Editing an antibody Fv against a bacterial cupin protein

The target is a bacterial (S)-ureidoglycine aminohydrolase cupin domain-containing protein, or possibly one domain of it. The site spans strands and loops, mixing hydrophobic and charged side chains.

Target: MNTEAINRLYSVINTDAPLDYAPFDYPAADGDGTSRFGEIHLMRSESASGKFHAVGFWRVEPGVSPLYDMPLGDETGLVLEGSATIEFLDQNYEVVQTQSLREGDAYTYEQGTLQRWTVHAPFRKFVIVVGDQPAG

Starting Fv: VH: QVQLRESGPGLVKPSQTLSLTCTVSGDSVGKFFDFWNWIRQRPGRGLEWIGYILYKNATLYNPSLRSRIAISLETAKNQLSLRLSSVSAADTAIYYCAREGPNQQSPDEHLVIDFWGQGTLVTVSS VL: DIQMTQSPSSLSASVGDRVTITCRASHNKYNYLNWYQQKPGKAPKLLIYATSRLQSGVPSRFSGSGSRTDFTLTISSLQPEDFAAYYCQQYGESDYTFGQGTRLEIK

Modelled complex:
Amino acid sequence: MNTEAINRLYSVINTDAPLDYAPFDYPAADGDGTSRFGEIHLMRSESASGKFHAVGFWRVEPGVSPLYDMPLGDETGLVLEGSATIEFLDQNYEVVQTQSLREGDAYTYEQGTLQRWTVHAPFRKFVIVVGDQPAG
Amino acid sequence: QVQLRESGPGLVKPSQTLSLTCTVSGDSVGKFFDFWNWIRQRPGRGLEWIGYILYKNATLYNPSLRSRIAISLETAKNQLSLRLSSVSAADTAIYYCAREGPNQQSPDEHLVIDFWGQGTLVTVSS
Amino acid sequence: DIQMTQSPSSLSASVGDRVTITCRASHNKYNYLNWYQQKPGKAPKLLIYATSRLQSGVPSRFSGSGSRTDFTLTISSLQPEDFAAYYCQQYGESDYTFGQGTRLEIK
């Protein structure tokens, strides 16, 4: 185990720490282009065994998201700031369930869930996405 | 380490389609946070971003070139490709492919364009 | 589209000089900016990412700063190997754009 590997074994971030974010770009759920909604600070992108395992923070200003279908794994989050309404859609793009999230809520959504977010106030969450497939 | 190499014809006639392949070794083009870019540099000019592709064949193209660009990903061959249609002398350039993803040269895993191919010159001439 | 304008287009300087290159965005977006160095006949090399983060292996004489529409790359004490072309690149909008470049020459 080299020094770089040891340094990556430990990651501690206070949820109030100022973080450097990057744009969150992902494949569009309803076409062959890309969508952008919010910003991420990525702490890790794969498990020790090489499977997909994303951990980090996500933030966004108020607005309505493009569709998001969570193709890479189950998503678990803890809302740190703000509120949002999430519409879950079926294969015909019809809303079948609606949930509200606010500061202090923890949630867990299954891979492949088609959703649209309406963010009501500056929003921030800690998020983990875990998949069974190789990270690459 | 990740290595990229561009290949394709060095000479293309006006109005034809420019086609290039980028072969990647030392990493998989199918990784989920990796964006595979094409960037060119015309003679005496600076760098110009052409577009990128990521998993599920999702793409984004430079708006000024969008109608003429097609980028594709061939994961079985660990390759990406660029097609630029209806070329003119203005498309003469060095074409680079580049990997964008979690920084493999830093522990912070920010998304960066950190590996570039050596570039290939394409001349458009009658 | 965000258009990026670099200043100056070319610059002559001596070894040991402090050099500043600026990059101006056409409108205020996120502060997502990279800097690259390119030597003749070579591919570009990443120097600075996320406006101010130094890439591994880049000498500490390089630094980046800026916010909103104005960004700078600074070389605190110019070395012979620093004579090259420099490009900024924004990713604040989905479609990336590069500045037109700054050529740094020996005086």

All structures and binding effects here are computed, and none has been measured. Binder residues are marked HC (heavy chain) or LC (light chain), while unmarked residues are the target's. Numbering is sequential along each chain. Each round is compared with the template, meaning the best design so far.

Round 1. The edits are LC T51A/S94I. LC T51 has no steady target contact, and LC S94 grazes D25 and R36. The variant is expected to bind about as well as the starting design, which remains the template. The alanine stays clear, while the isoleucine lies against D25, T34, S35 and R36. This polar patch probably offers little reward for hydrophobic bulk.

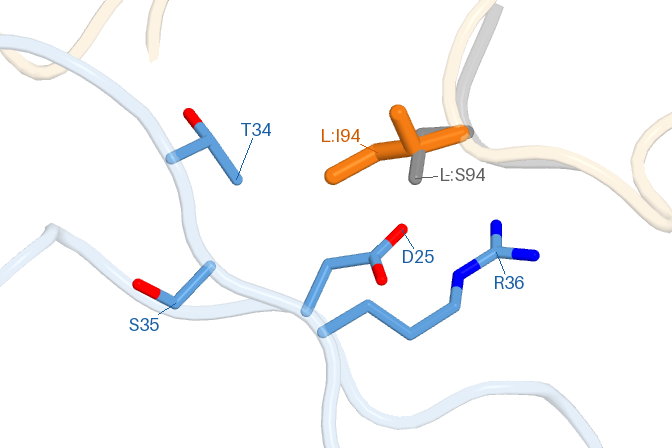
LC S94I beside D25, T34, S35 and R36, with the old side chain gray, the new one orange and target residues blue. Each close-up shows one of several predicted models, with close polar atoms joined by dashes; the discussion ignores those that don't recur across predictions.

Round 2. HC F33W/Y52F changes two aromatics. HC F33 nestles among I40, L42, S45, F52 and A54, while HC Y52 brushes D25 and T34. A weaker binder is expected, so both edits are dropped. Tryptophan keeps those neighbors and adds F24, and HC F52 remains a marginal contact. The contacts don't explain the loss, though the larger ring may fit less comfortably.

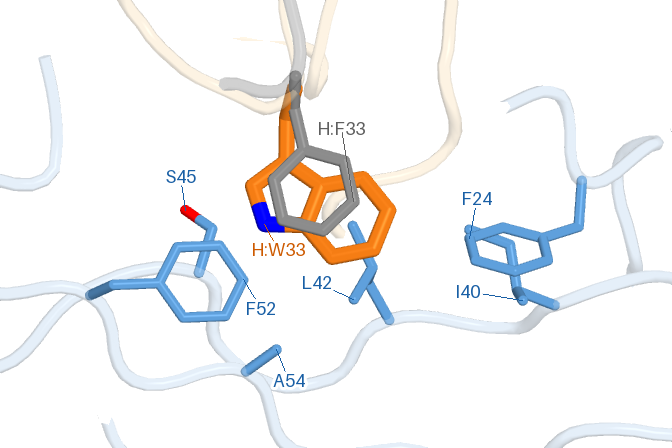
HC F33W with F24, I40, L42, S45, F52 and A54.

Round 3. Next is HC L54M/P107D. HC L54 rests on P27, and HC P107 only skims R8. This variant is expected to be a stronger binder and becomes the template. Methionine reaches Y26, P27 and T34, while the aspartate makes no steady contact. HC F32 trades Q133 for Y26 and P27, and HC Y52 gains a hydrogen bond to T34. The flexible methionine plausibly improves the fit, but neither edit is tested alone.

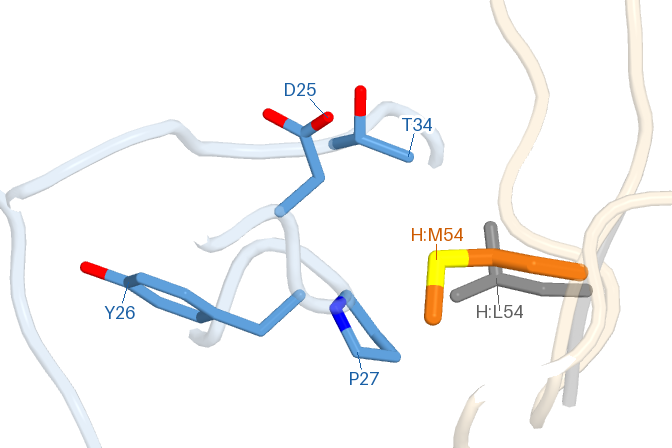
HC L54M near D25, Y26, P27 and T34.

Round 4. In HC F32Q/A58D, the outgoing phenylalanine touches F24, Y26, P27, F52 and L72, and the alanine touches P27. The result is expected to be a far weaker binder and is discarded. No reliable bound arrangement emerges, so new contacts can't be assigned. Both edits put polar groups against nonpolar surface, a likely cost.

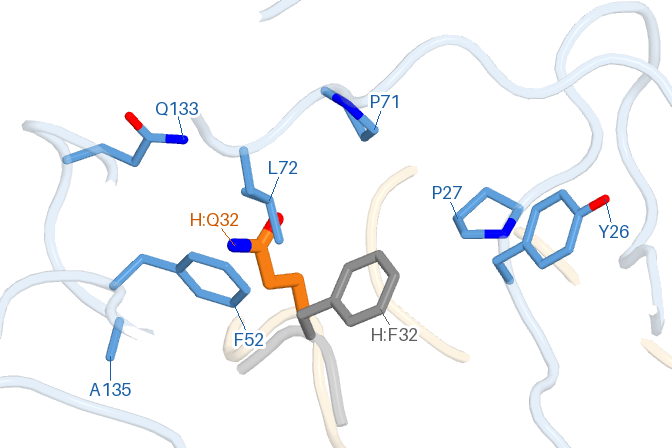
HC F32Q overlaid on the template's pose, near Y26, P27, F52 and L72.

Round 5. HC Y55E/L111P replaces a tyrosine lying against P27 and L72 and a leucine at the fringe of A22, I40 and L42. Predicted binding is about the same, and the template stays. The glutamate only brushes P27, P71, L72 and P134, while the proline sits against A22. The tyrosine ring seems dispensable, at least in this pairing.

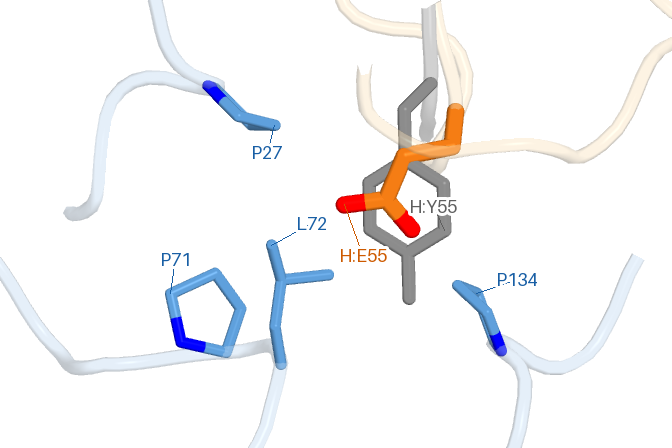
HC Y55E near P27, P71, L72 and P134.

Round 6. Here the pair is HC F32Y/E109L. HC F32 occupies its hydrophobic patch, and HC E109 forms a salt bridge with R8 while touching L42 and R44. No real change in binding is expected, so neither edit is kept. Tyrosine retains F52 and L72, and leucine gives up the salt bridge but lies along L42, M43 and R44. Packing gains and losses may cancel.

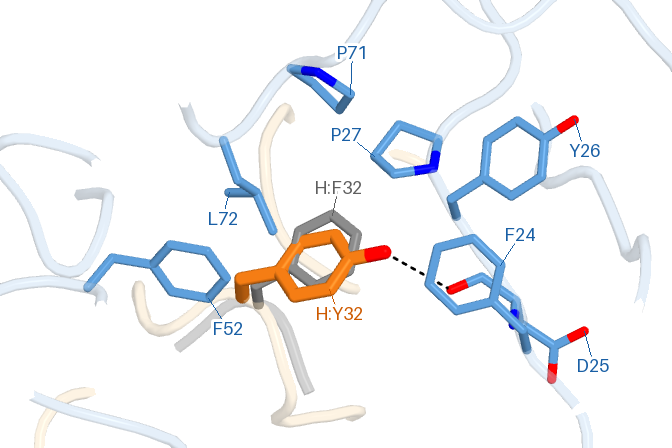
HC F32Y with F24, Y26, P27, F52 and L72.

Round 7. With HC K31R/H110I, the old lysine contacts A135 and G136, and the old histidine contacts D20, Y21 and A22. The variant is expected to match the template and does not replace it. Arginine keeps G136 and forms a salt bridge with E46, while isoleucine has no steady partner. Either the changes offset each other or both matter little.

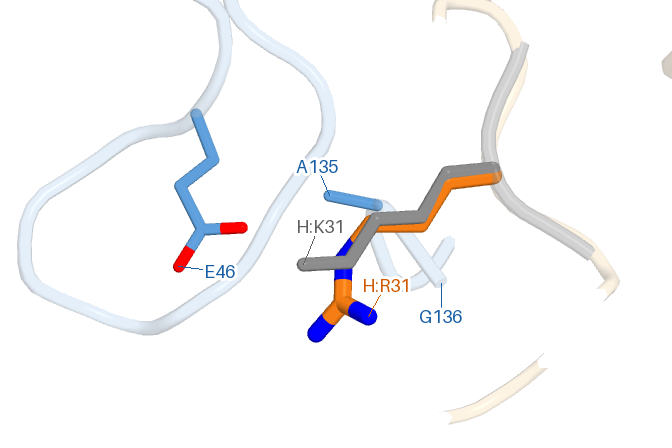
HC K31R with E46, A135 and G136.

Round 8. This round tries HC Y52H and LC Y91W. HC Y52 hydrogen-bonds to T34, while LC Y91 rests on P23 and bonds to R36 through its backbone. Expected binding stays level, leaving the template unchanged. Histidine loses steady contact, and tryptophan covers A22 and P23 without the R36 bond. A new bond from the HC T59 backbone to T34 may help compensate.

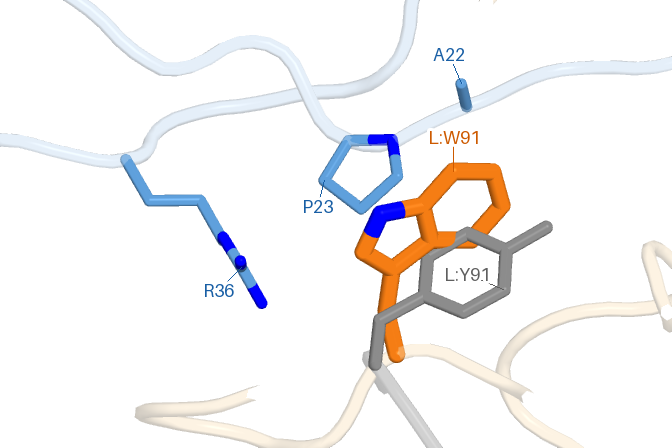
LC Y91W with A22, P23 and R36.

Round 9. HC F33H/N57S alters the phenylalanine among I40, L42, S45, F52 and A54, plus an asparagine that grazes D32. A far weaker binder is expected, and the pair is dropped. The modelled placement is too uncertain to read contacts from. Since the asparagine is peripheral, the likelier cause is a polar histidine in a mostly hydrophobic pocket.

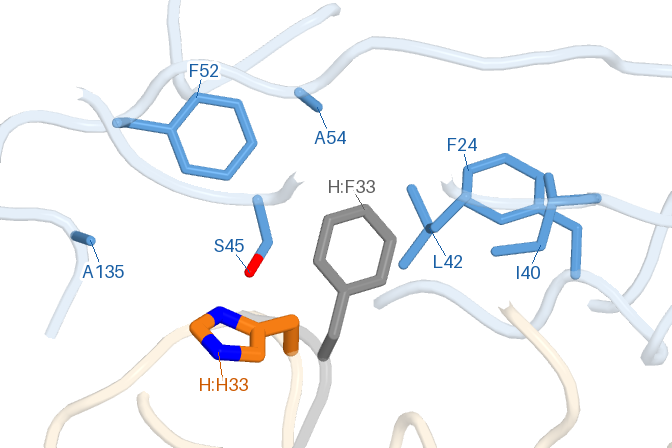
HC F33H overlaid on the template's pose, near I40, L42, S45, F52 and A54.

Round 10. The edits are HC F32E and LC Y96F. HC F32 bridges F24, Y26, P27, F52 and L72, whereas LC Y96 only skims R36. This one is expected to be a weaker binder, so the template stands. Glutamate lies against F52, L72 and A135, LC F96 has no steady contact, and HC F33 loses I40 and S45. A carboxylate is probably costly to bury here.

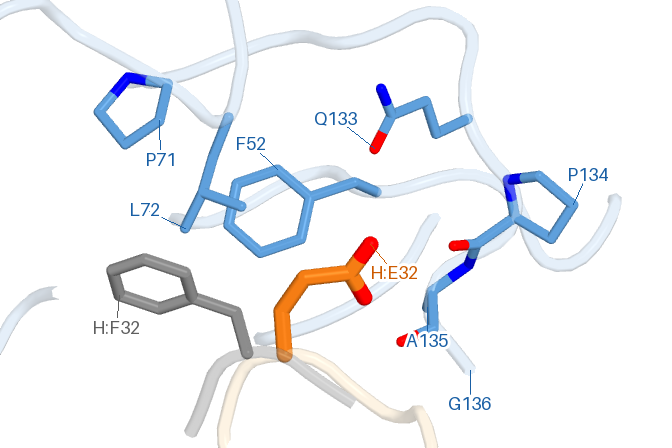
HC F32E near F52, L72 and A135.

Round 11. HC K31R/H110A revisits the lysine beside A135 and G136 and the histidine along D20, Y21 and A22. The prediction is essentially unchanged binding, and the template is retained. Arginine again pairs with E46, and alanine makes no steady contact. Together with round 7, this suggests the histidine is replaceable, at least alongside HC R31.

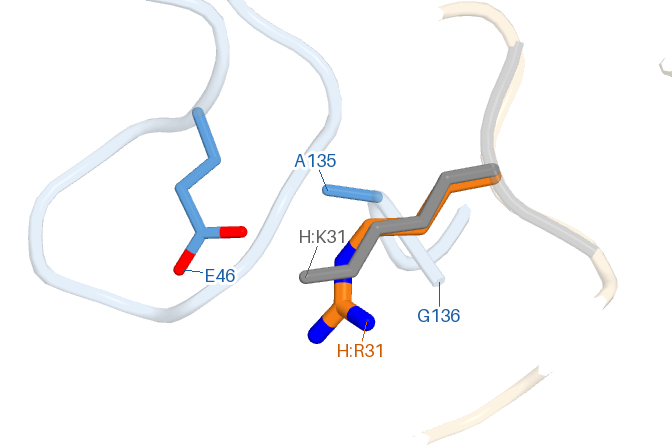
HC K31R beside E46, A135 and G136.

Round 12. HC G30S comes with LC Y32V. The glycine brushes A135 and G136, while the tyrosine touches Y21, A22, P23 and E39 and hydrogen-bonds to E39. The variant is expected to be neither stronger nor weaker and is set aside. Serine grazes G136, and valine touches only D20. The contacts don't explain why losing the ring costs so little, although bonds shift around D25 and T34.

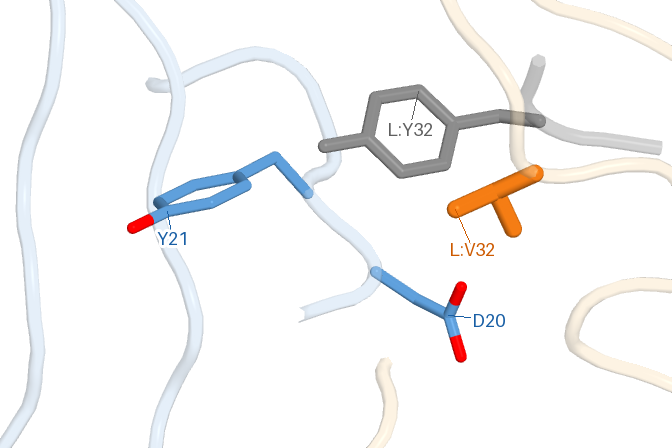
LC Y32V near D20 and Y21, with the old binder overlaid on the new pose.

Round 13. HC K31Y/K56I replaces two lysines. HC K31 contacts A135 and G136, and HC K56 lies on P27 and forms a salt bridge with D69. The variant is expected to be a far weaker binder and is rejected. Tyrosine keeps G136 and hydrogen-bonds to S45, while isoleucine keeps P27 but cannot pair with D69. HC D108 also comes close to the like-charged D20. Removing positive charge near acidic residues is a plausible cause.

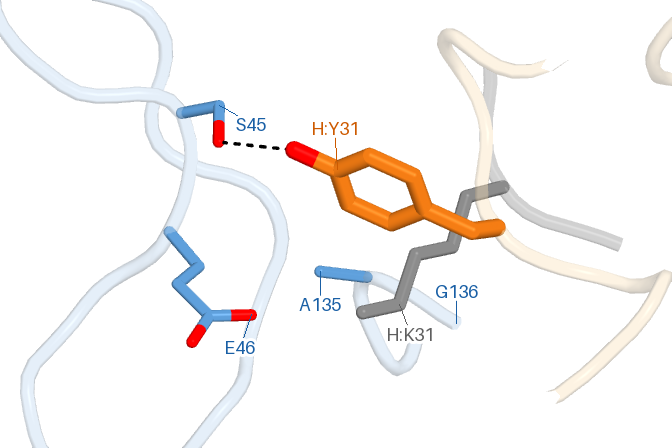
HC K31Y with S45, E46, A135 and G136.

Round 14. HC K56D and LC R53Q change the salt bridge partners of D69 and D20, respectively. A weaker binder is the expected result, so neither is carried forward. Aspartate still touches P27, and glutamine hydrogen-bonds to D20, but both salt bridges are gone. This again suggests D69 favors a positive partner. The loss is smaller than in round 13, so that bridge is unlikely to be the whole story.

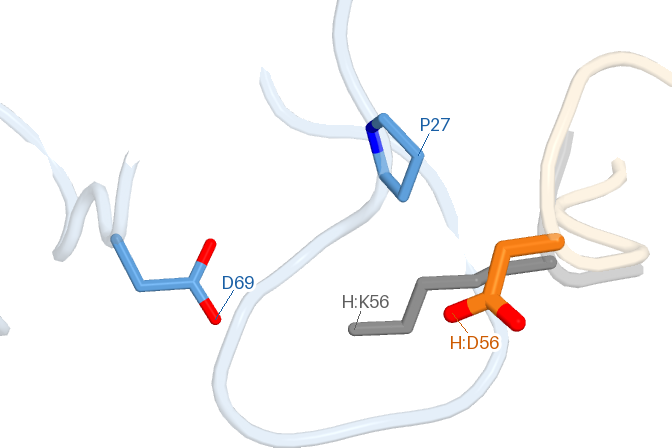
HC K56D with P27 and D69.

Round 15. In HC S28N/F32I, the serine grazes G136 and the phenylalanine touches F24, Y26, P27, F52 and L72. Binding is expected to be comparable, and the template stays. Asparagine has no steady contact, isoleucine holds F52 and L72, and HC F33 picks up L72. Considering the glutamine, glutamate and tyrosine variants too, hydrophobic bulk seems to matter more at HC 32 than aromaticity.

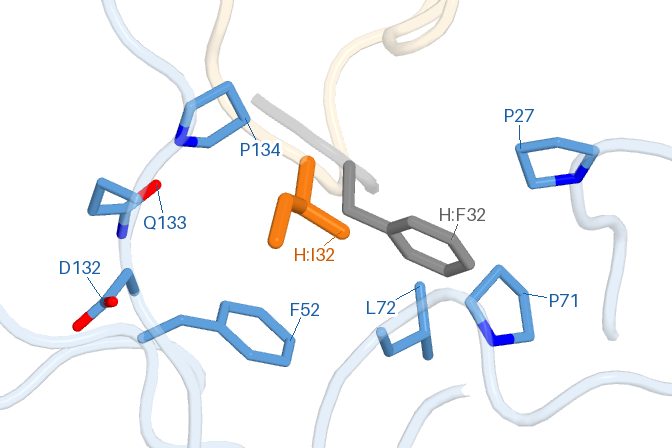
HC F32I near P27, F52, P71 and L72.

Round 16. The pair is HC K56R/E109L. The lysine touches P27 and pairs with D69, while the glutamate pairs with R8 and touches L42 and R44. A stronger binder is expected, and this becomes the template. Arginine preserves the lysine's contacts, and leucine lines L42, M43 and R44. HC S28 settles against G136, though HC D108 approaches D20. Arginine's broader charged group may suit D69, and leucine may suit its nonpolar neighbors. HC E109L brings no predicted gain in round 6, but its partner edit differs there, so credit remains unresolved.

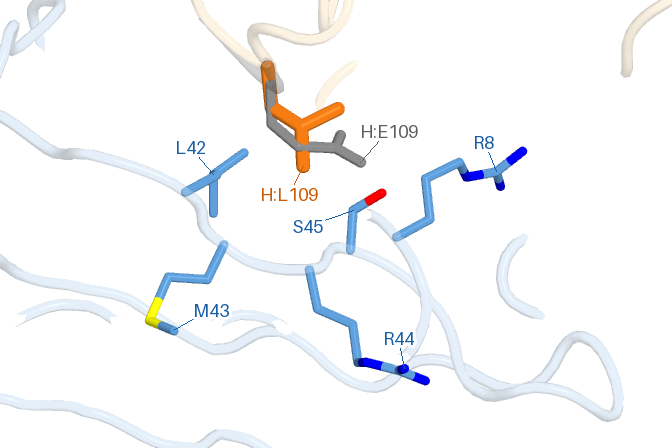
HC E109L with R8, L42, M43, R44 and S45.

Round 17. HC G30T/L111I changes a glycine skimming A135 and G136 and a leucine against A22. The variant is expected to bind much like the template, which is kept. Threonine and isoleucine reproduce the old contacts, so the branched side chains appear to add little.

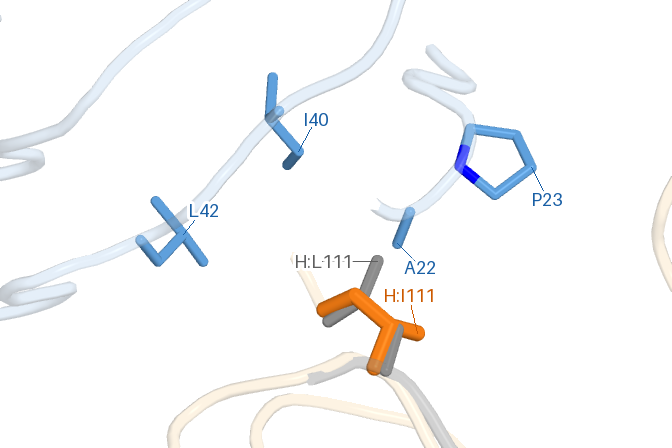
HC L111I near A22, P23, I40 and L42.

The best design overall comes from round 16 and carries HC L54M/K56R/P107D/E109L, with the LC unchanged. It is expected to be a far stronger binder than the start, and its interface is modelled with confidence.

Final Fv: VH: QVQLRESGPGLVKPSQTLSLTCTVSGDSVGKFFDFWNWIRQRPGRGLEWIGYIMYRNATLYNPSLRSRIAISLETAKNQLSLRLSSVSAADTAIYYCAREGPNQQSDDLHLVIDFWGQGTLVTVSS VL: DIQMTQSPSSLSASVGDRVTITCRASHNKYNYLNWYQQKPGKAPKLLIYATSRLQSGVPSRFSGSGSRTDFTLTISSLQPEDFAAYYCQQYGESDYTFGQGTRLEIK

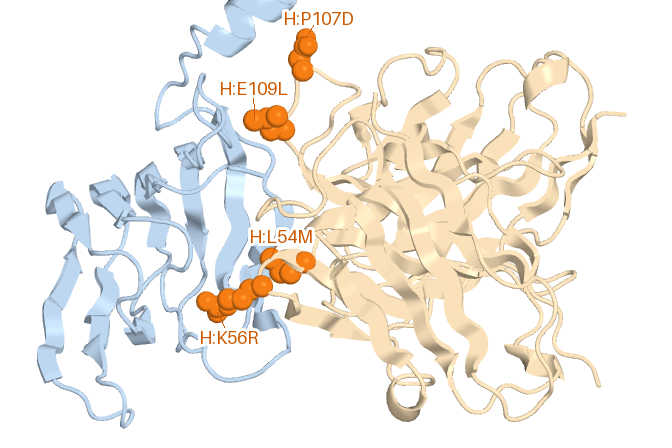
The final complex, with the target pale blue, the binder pale orange and side chains that differ from the start as orange spheres.

The predictions favor a hydrophobic center with positive charges around it, though paired edits make each assignment an inference. HC 33 does best as phenylalanine among I40, L42, F52 and A54. HC 32 wants a largely nonpolar side chain against F52 and L72, with phenylalanine, tyrosine and isoleucine all tolerated. HC 56 favors arginine or lysine facing D69. The best design also places methionine at HC 54 over Y26, P27 and T34, and leucine at HC 109 along L42, M43 and R44. It retains HC K31 near E46 and LC R53 near D20.

The predictions argue against glutamine or glutamate at HC 32, histidine or tryptophan at HC 33, and removing the positive charge at HC 56. HC 55, HC 110, HC 111 and LC 32 look more forgiving, and extra contact at LC 94 brings no predicted gain.